# Side-chain changes in a nanobody designed against a Hymenobacter Roadblock/LC7 protein

The starting design was a 121-residue nanobody (VHH), modelled against a helical face and the adjoining loops of a Roadblock/LC7 domain-containing protein from Hymenobacter.

Target sequence: MSAATSQPEKVIQLIKAELPGLRVVAAIDVASGKCLASYCRPRAPAAEWVAEHHATTVRQQQLALQAWPGRPEQLTDMLIPMRRHLHLLRVARKGEWFVYLAVKADELSLALAREVLRMAMKRAGC

Starting nanobody: QVQLVESGGGLVQAGGSLRLSCAASGYTSSIKTMGWFRQAPGKEREGVAAMSFLSGRTLYADSVKGRFTISRDKGKNTVYLQMDSLKPEDTATYYCAAYGRDSDGDLEFQWGQGTQVTVSS

A model of the two together, with the target as the first chain:
Amino acid sequence: MSAATSQPEKVIQLIKAELPGLRVVAAIDVASGKCLASYCRPRAPAAEWVAEHHATTVRQQQLALQAWPGRPEQLTDMLIPMRRHLHLLRVARKGEWFVYLAVKADELSLALAREVLRMAMKRAGC
Amino acid sequence: QVQLVESGGGLVQAGGSLRLSCAASGYTSSIKTMGWFRQAPGKEREGVAAMSFLSGRTLYADSVKGRFTISRDKGKNTVYLQMDSLKPEDTATYYCAAYGRDSDGDLEFQWGQGTQVTVSS
Repeated sequence: MSAATSQPEKVIQLIKAELPGLRVVAAIDVASGKCLASYCRPRAPAAEWVAEHHATTVRQQQLALQAWPGRPEQLTDMLIPMRRHLHLLRVARKGEWFVYLAVKADELSLALAREVLRMAMKRAGC
Repeated sequence: QVQLVESGGGLVQAGGSLRLSCAASGYTSSIKTMGWFRQAPGKEREGVAAMSFLSGRTLYADSVKGRFTISRDKGKNTVYLQMDSLKPEDTATYYCAAYGRDSDGDLEFQWGQGTQVTVSS
């Protein structure tokens, strides 16, 4: 008998282990905007505060892709570099949830953060 | 930059009520979410309630659901926290927080100075 770690929780743990400078990471349901699992550094705001805004962004991009002529495409990543922060997200294979994270731009490269996110989701089976 | 000013804290008997207010001023058009955190001595700061300015959707910590209500005065960028059925474990410094863009255009949290709520048994 065991309480299996959910895919969202497993992904959060893998990312947390690989990115010790991580400020916030959250697994978010696309449809509802609910936070399925998260980690925030102490004194950081709860990930739930940002989850709805990012879910809205993902939903709008999925709608835009479905409206494009031809075969439907699936959103995979969004990369949002900002002046002091890097924001990125990756959608799970079935498109029902995604992982969002934020890091300071001067502490981690975008390429490293993206690769850690990609590998964590692959290793968790999503 | 956004400035946040809390008011309404104080001493109250268990079972009583308080209403906290947080008025935002400055560059308020950048605010995406406002809400409340609290911190008791020796404990980590925890989220209490939040409201999205995008949708009006609210979030509550499990420990306060059904007892606390967040609301907004849309004409003034003021949020309120109605705290009913207060318990001694609700004693904490309550901080207003806003999530939005800072002066450099980054998404950041801005914090108020805090207001004390003390619930006596």

Residues are numbered sequentially along each chain, not by an antibody scheme. The binder's F37, A50, A97 and F109 gathered around target W49, and its Y99 lay against target V50. CDR1 met target H53, while CDR2 hydrogen-bonded to target E52. In CDR3, the acidic D102, D104, D106 and E108 formed salt bridges with R84 in a target loop.

All structures and outcomes described here are computational predictions, untested by experiment. Each mutant was made from, and compared with, the best design so far, called the template.

## 1. F109W

After F109W in CDR3, the binder was predicted to bind more tightly. The phenylalanine had rested against target W49, and the larger tryptophan reached target V50 as well. Binder L59 also gained contact with target W49, although binder T33 lost its contacts there and binder R57 lost a hydrogen bond to the target S32 backbone. Broader coverage of the hydrophobic patch probably outweighed these losses. This mutant became the template.

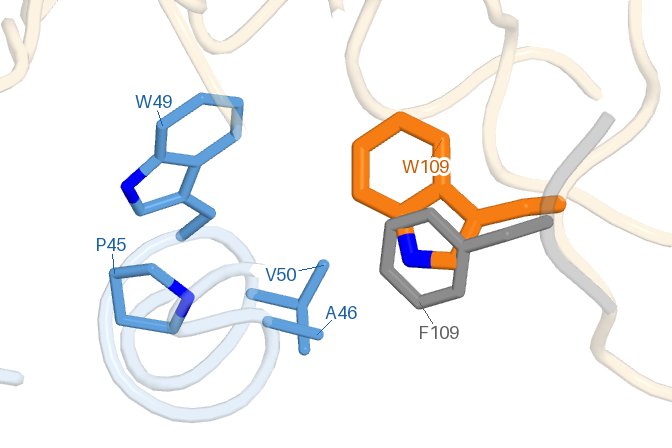
F109W beside target P45, W49 and V50, with the old side chain in gray, the new one in orange and target residues in blue. The close-ups each come from a single predicted structure, whose polar contacts are dashed; the text counts only contacts that most of the models share.

## 2. Y99S and D106P

The next mutant combined Y99S and D106P in CDR3 and was computed to be a far looser binder than the template. Binder Y99 had covered target V50, and binder D106 had hydrogen-bonded to target R84 and H85. The mutant could not be placed reliably on the target. Serine offers little packing surface, and proline removes the carboxylate while constraining the backbone, so either could have been responsible. Neither was kept.

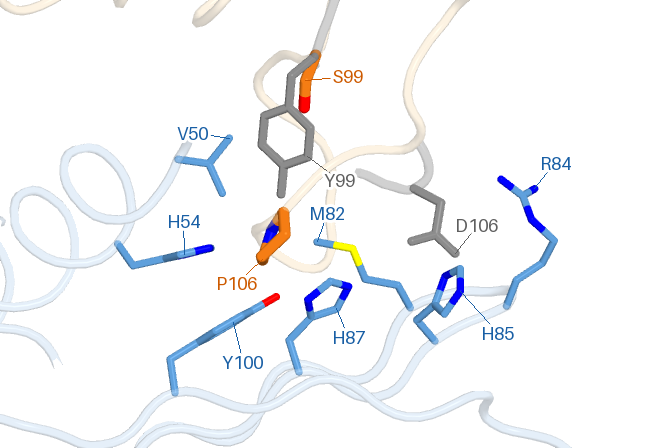
Y99S and D106P, overlaid on the template's pose, near target V50, R84, H85 and H87.

## 3. S52N and E108D

With S52N in CDR2 and E108D in CDR3, predicted binding was improved. Binder N52 hydrogen-bonded to target E52, as the serine had. The shorter D108 gave up contact with target H85 but kept the salt bridge to target R84 and added another to target R23. Elsewhere, binder T33 met target V50 and binder D106 hydrogen-bonded to target H87, while binder L54 and L107 lost packing contacts. The added charge pairing may have helped, but the changes were not tested separately. Both were carried forward.

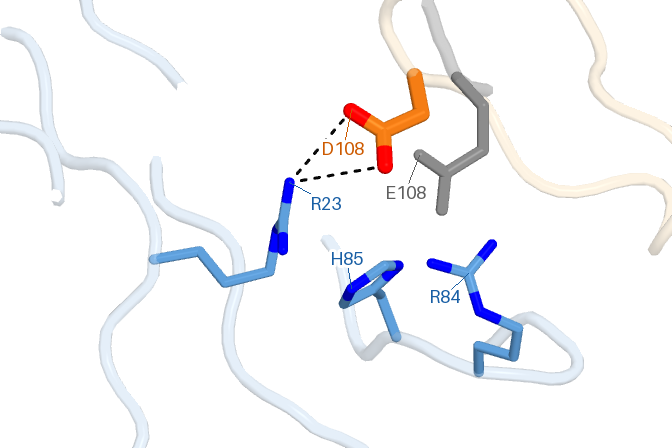
E108D with target R23, R84 and H85.

## 4. T33I and Y99D

After T33I in CDR1 and Y99D in CDR3, the binder was expected to bind far more loosely. Binder T33 had hydrogen-bonded to target H53 and, like binder Y99, touched target V50. No dependable binding mode emerged for the mutant. Isoleucine lacks the threonine hydroxyl, and aspartate would bring a charge against a nonpolar surface, both plausible costs. The template was retained.

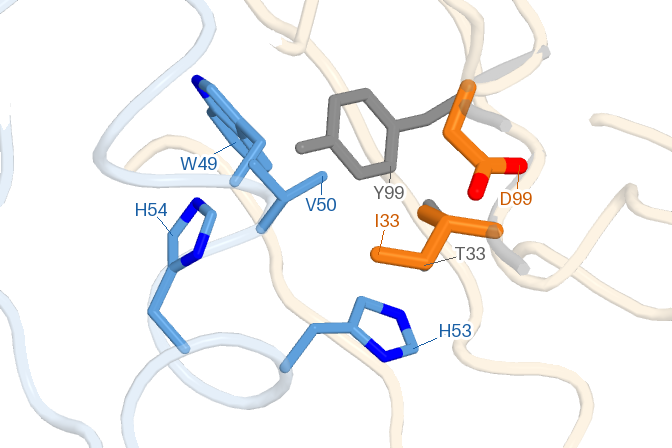
T33I and Y99D, overlaid on the template's pose, with target W49, V50, H53 and H54.

## 5. S55A

The CDR2 change S55A gave a binder predicted to be looser than the template. Both serine and alanine only grazed target E52, so the direct contacts explained little. However, binder N52 lost its hydrogen bond to target E52, binder D108 its salt bridge to target R23, and binder T33 its packing against target V50. Binder L54 regained target T56. The penalty may therefore have been indirect, and serine was kept.

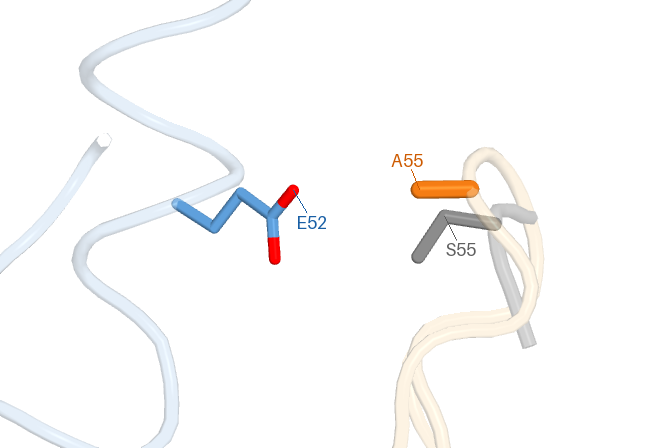
S55A next to target E52.

## 6. Y99R

Under Y99R, modelled binding was severely impaired. The tyrosine had lain against target V50, whereas the arginine mutant had no well-defined position on the target. Because it was made alone, this change showed that binder position 99 mattered in itself. A flexible, charged side chain was probably a poor substitute for a ring on this nonpolar spot. The change was discarded.

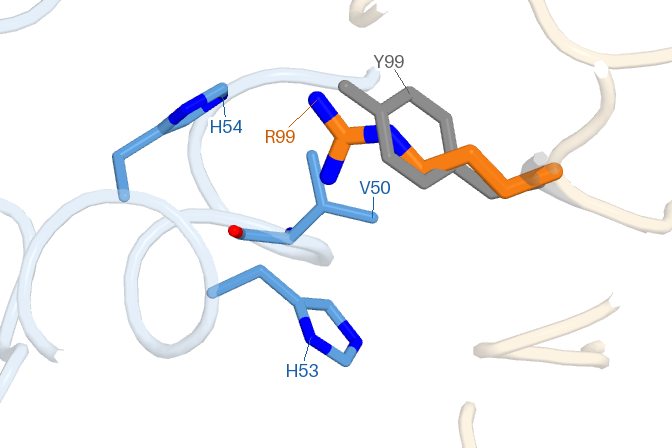
Y99R, overlaid on the template's pose, beside target V50, H53 and H54.

## 7. Y99F and D102P

After Y99F and D102P, the binder was predicted to bind more loosely. Binder F99 still packed against target V50, suggesting that this contact did not require the tyrosine hydroxyl. Binder P102 made no lasting contact, whereas the aspartate had formed a salt bridge with target R84, and binder D108 lost its bridge to that arginine too. At target H87, packing by binder L107 replaced a hydrogen bond from binder D106. Lost charge pairing seemed the likelier cause, although a cost from Y99F could not be excluded. Neither change was kept.

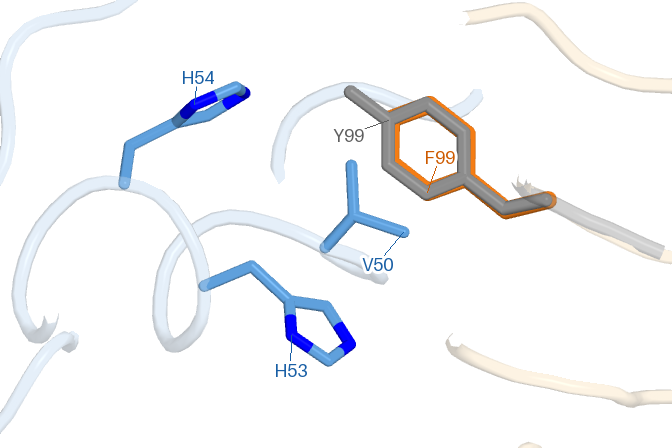
Y99F with target V50, H53 and H54.

## 8. K32F and D104Q

Combining K32F in CDR1 with D104Q in CDR3 produced a far tighter predicted binder. Binder F32 lay against target H53, as the lysine had, but without the backbone hydrogen bond. Binder Q104 exchanged the aspartate's salt bridge with target R84 for packing against it, and made a backbone hydrogen bond to target R83.

Binder R57 gained hydrogen bonds to the backbone of target A31 and S32, while binder T33 and N52 lost theirs to the target helix. An aromatic ring may suit the target histidine better than a lysine does, but this mutant alone could not apportion the gain. It became the template.

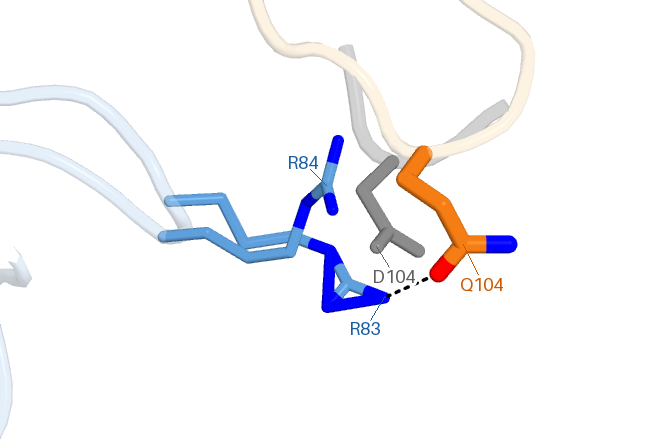
D104Q beside target R83 and R84.

## 9. R57D and G105S

With R57D in CDR2 and G105S in CDR3, computed binding was greatly impaired. Binder R57 had hydrogen-bonded to the backbone of target A31 and S32 and formed a salt bridge with target E52, despite lying near the positive target R59. Binder G105 had only brushed target M82. The mutant's placement was too uncertain to assign contacts. Aspartate might have been repelled by target E52, or serine might have disturbed a loop shape that needed glycine. The template was unchanged.

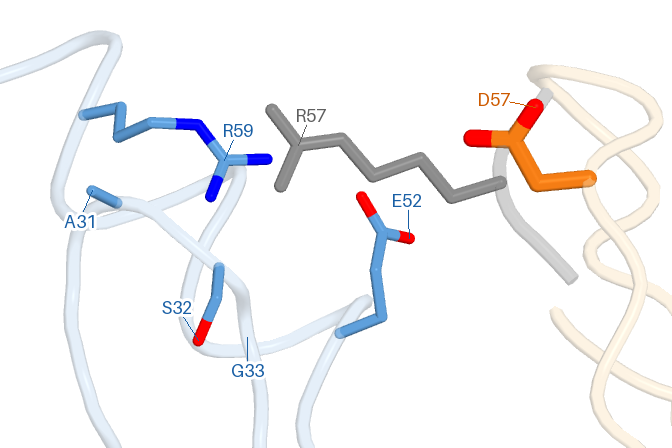
R57D among target A31, S32, E52 and R59.

## 10. Q104D

After the reversion Q104D, the binder was expected to bind about as before. The aspartate kept the backbone hydrogen bond to target R83 and replaced packing against target R84 with a salt bridge. These arrangements appeared roughly equivalent, which pointed to K32F as the source of the gain in mutant 8. The template kept Q104.

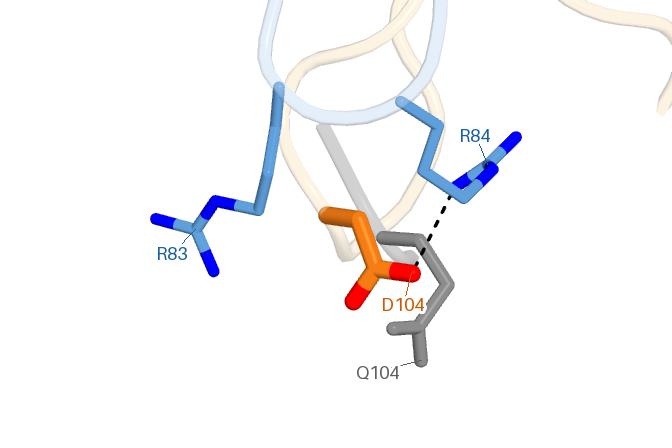
Q104D beside target R83 and R84.

## 11. D102L and Q104G

The mutant carrying D102L and Q104G was modelled as a looser binder than the template. Binder D102 had paired with target R84, and binder Q104 had engaged target R83 and R84. Neither replacement held a persistent contact. Leucine cannot form a salt bridge and glycine has no side chain to pack, so both may have weakened the hold on this basic loop. The pair was dropped.

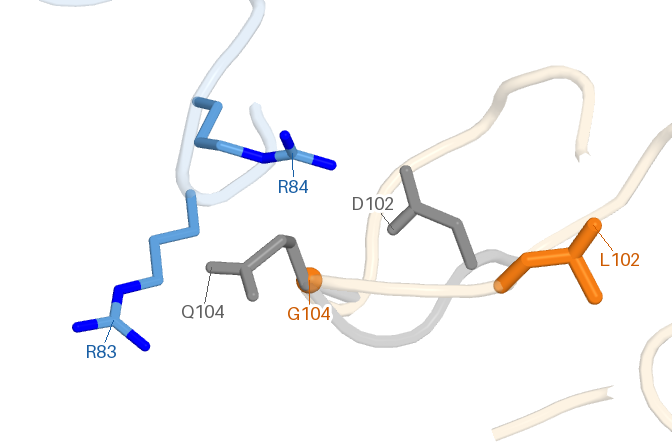
D102L and Q104G with target R83 and R84.

## 12. F32K

Under the reversion F32K, predicted binding was sharply impaired. The lysine still touched target H53 and recovered its backbone hydrogen bond, and binder T33 and N52 regained hydrogen bonds to the target helix. Binder N52 lost its packing against target E52, and binder R57 lost its bond to the target A31 backbone.

This single change isolated the value of binder F32, which was kept. Its ring probably fitted against the histidine better and avoided the cost of partly burying a charge. The restored hydrogen bonds evidently did not compensate.

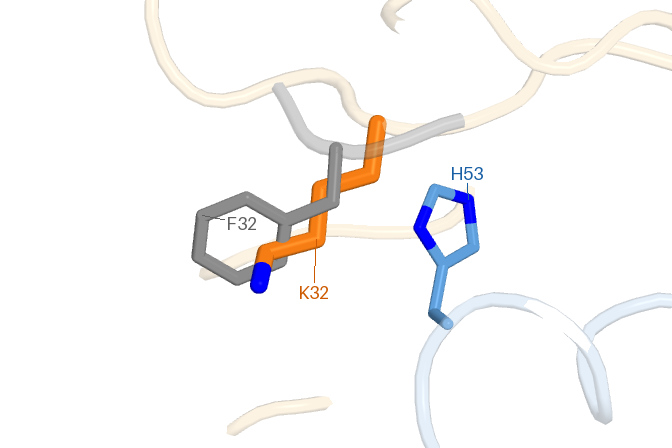
F32K next to target H53.

## 13. Y99E

After Y99E, the binder was computed to bind far more loosely. In this template the tyrosine contacted target V50 and H53, and with glutamate no trustworthy complex was obtained. Since arginine had also fared badly, the likely problem was replacing the ring with a charge of either sign. Tyrosine was retained.

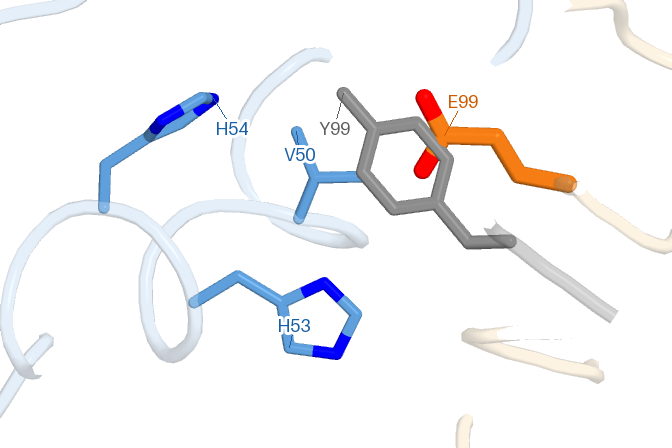
Y99E with target V50, H53 and H54.

## 14. Q104E

Q104E yielded a binder predicted to be about as tight as the template. Glutamate still lay against target R84, and a salt bridge to target R83 replaced the backbone hydrogen bond. As with aspartate, the charge brought no clear advantage, perhaps because pairing it required shedding bound water. The change was not adopted.

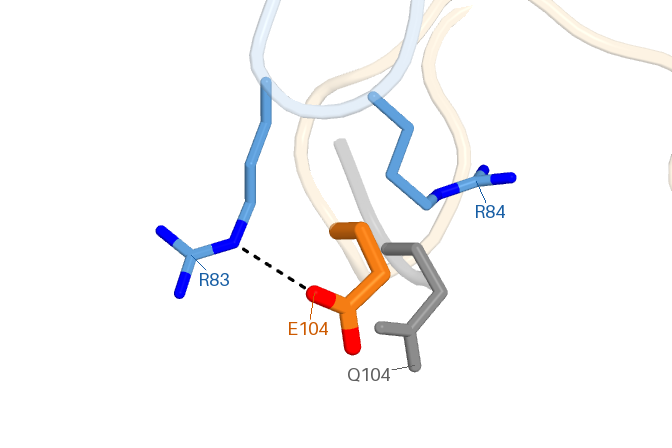
Q104E beside target R83 and R84.

## 15. T33I and R57E

With T33I and R57E, modelled binding was impaired. Binder I33 packed against target V50 and H53, whereas the threonine had only skimmed target W49 and H53. Binder E57 still touched target E52 but lost the salt bridge and the hydrogen bonds to the target A31 and S32 backbone. Binder Q104 also lost its hydrogen bond to target R83. Placing like charges together probably outweighed the new packing, although neither change was isolated. The template stood.

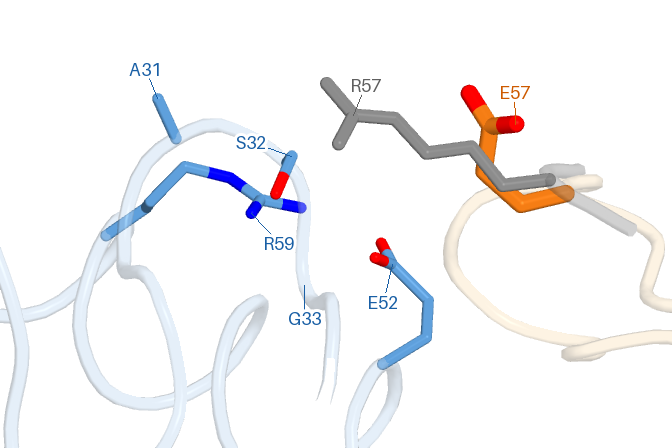
R57E among target A31, S32, E52 and R59.

## The final design and what the predictions favor

The best design was mutant 8, which carried K32F, S52N, D104Q, E108D and F109W. It was predicted to bind far more tightly than the starting nanobody, through a confidently modelled interface.

Final nanobody: QVQLVESGGGLVQAGGSLRLSCAASGYTSSIFTMGWFRQAPGKEREGVAAMNFLSGRTLYADSVKGRFTISRDKGKNTVYLQMDSLKPEDTATYYCAAYGRDSQGDLDWQWGQGTQVTVSS

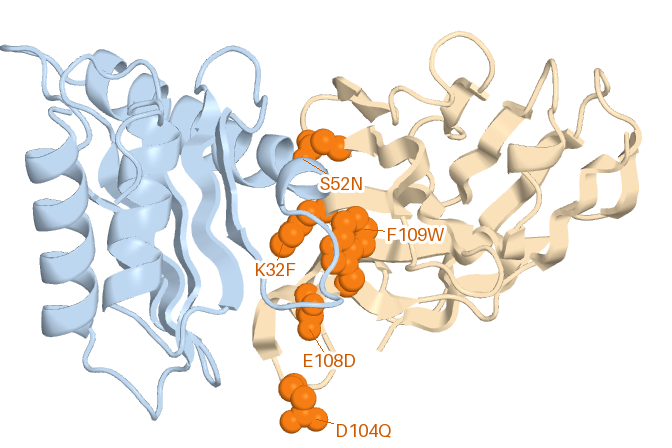
The final complex, with the target in pale blue, the binder in pale orange and side chains that differ from the start as orange spheres.

On the target's helical face, the predictions favored aromatic binder residues: F32 against target H53, Y99 against target V50 and H53, and W109 over target P45, W49 and V50. Binder F37, A50 and L59 added packing around target W49.

Around this core, they favored complementary polar groups. In CDR2, these were serine at 55 and apparently arginine at 57, both facing target E52. In CDR3, aspartates at 102 and 108 paired with target R84 and R23, respectively, and D106 hydrogen-bonded to target R84, H85 and H87, although none of these aspartates was varied alone. Binder position 104 accepted glutamine, aspartate or glutamate.

The predictions argued most clearly against a charge at binder position 99, lysine at 32 and, less strongly, alanine at 55. Paired changes also cautioned against an acid at 57 and against removing the polar CDR3 side chains that held the target's basic loop.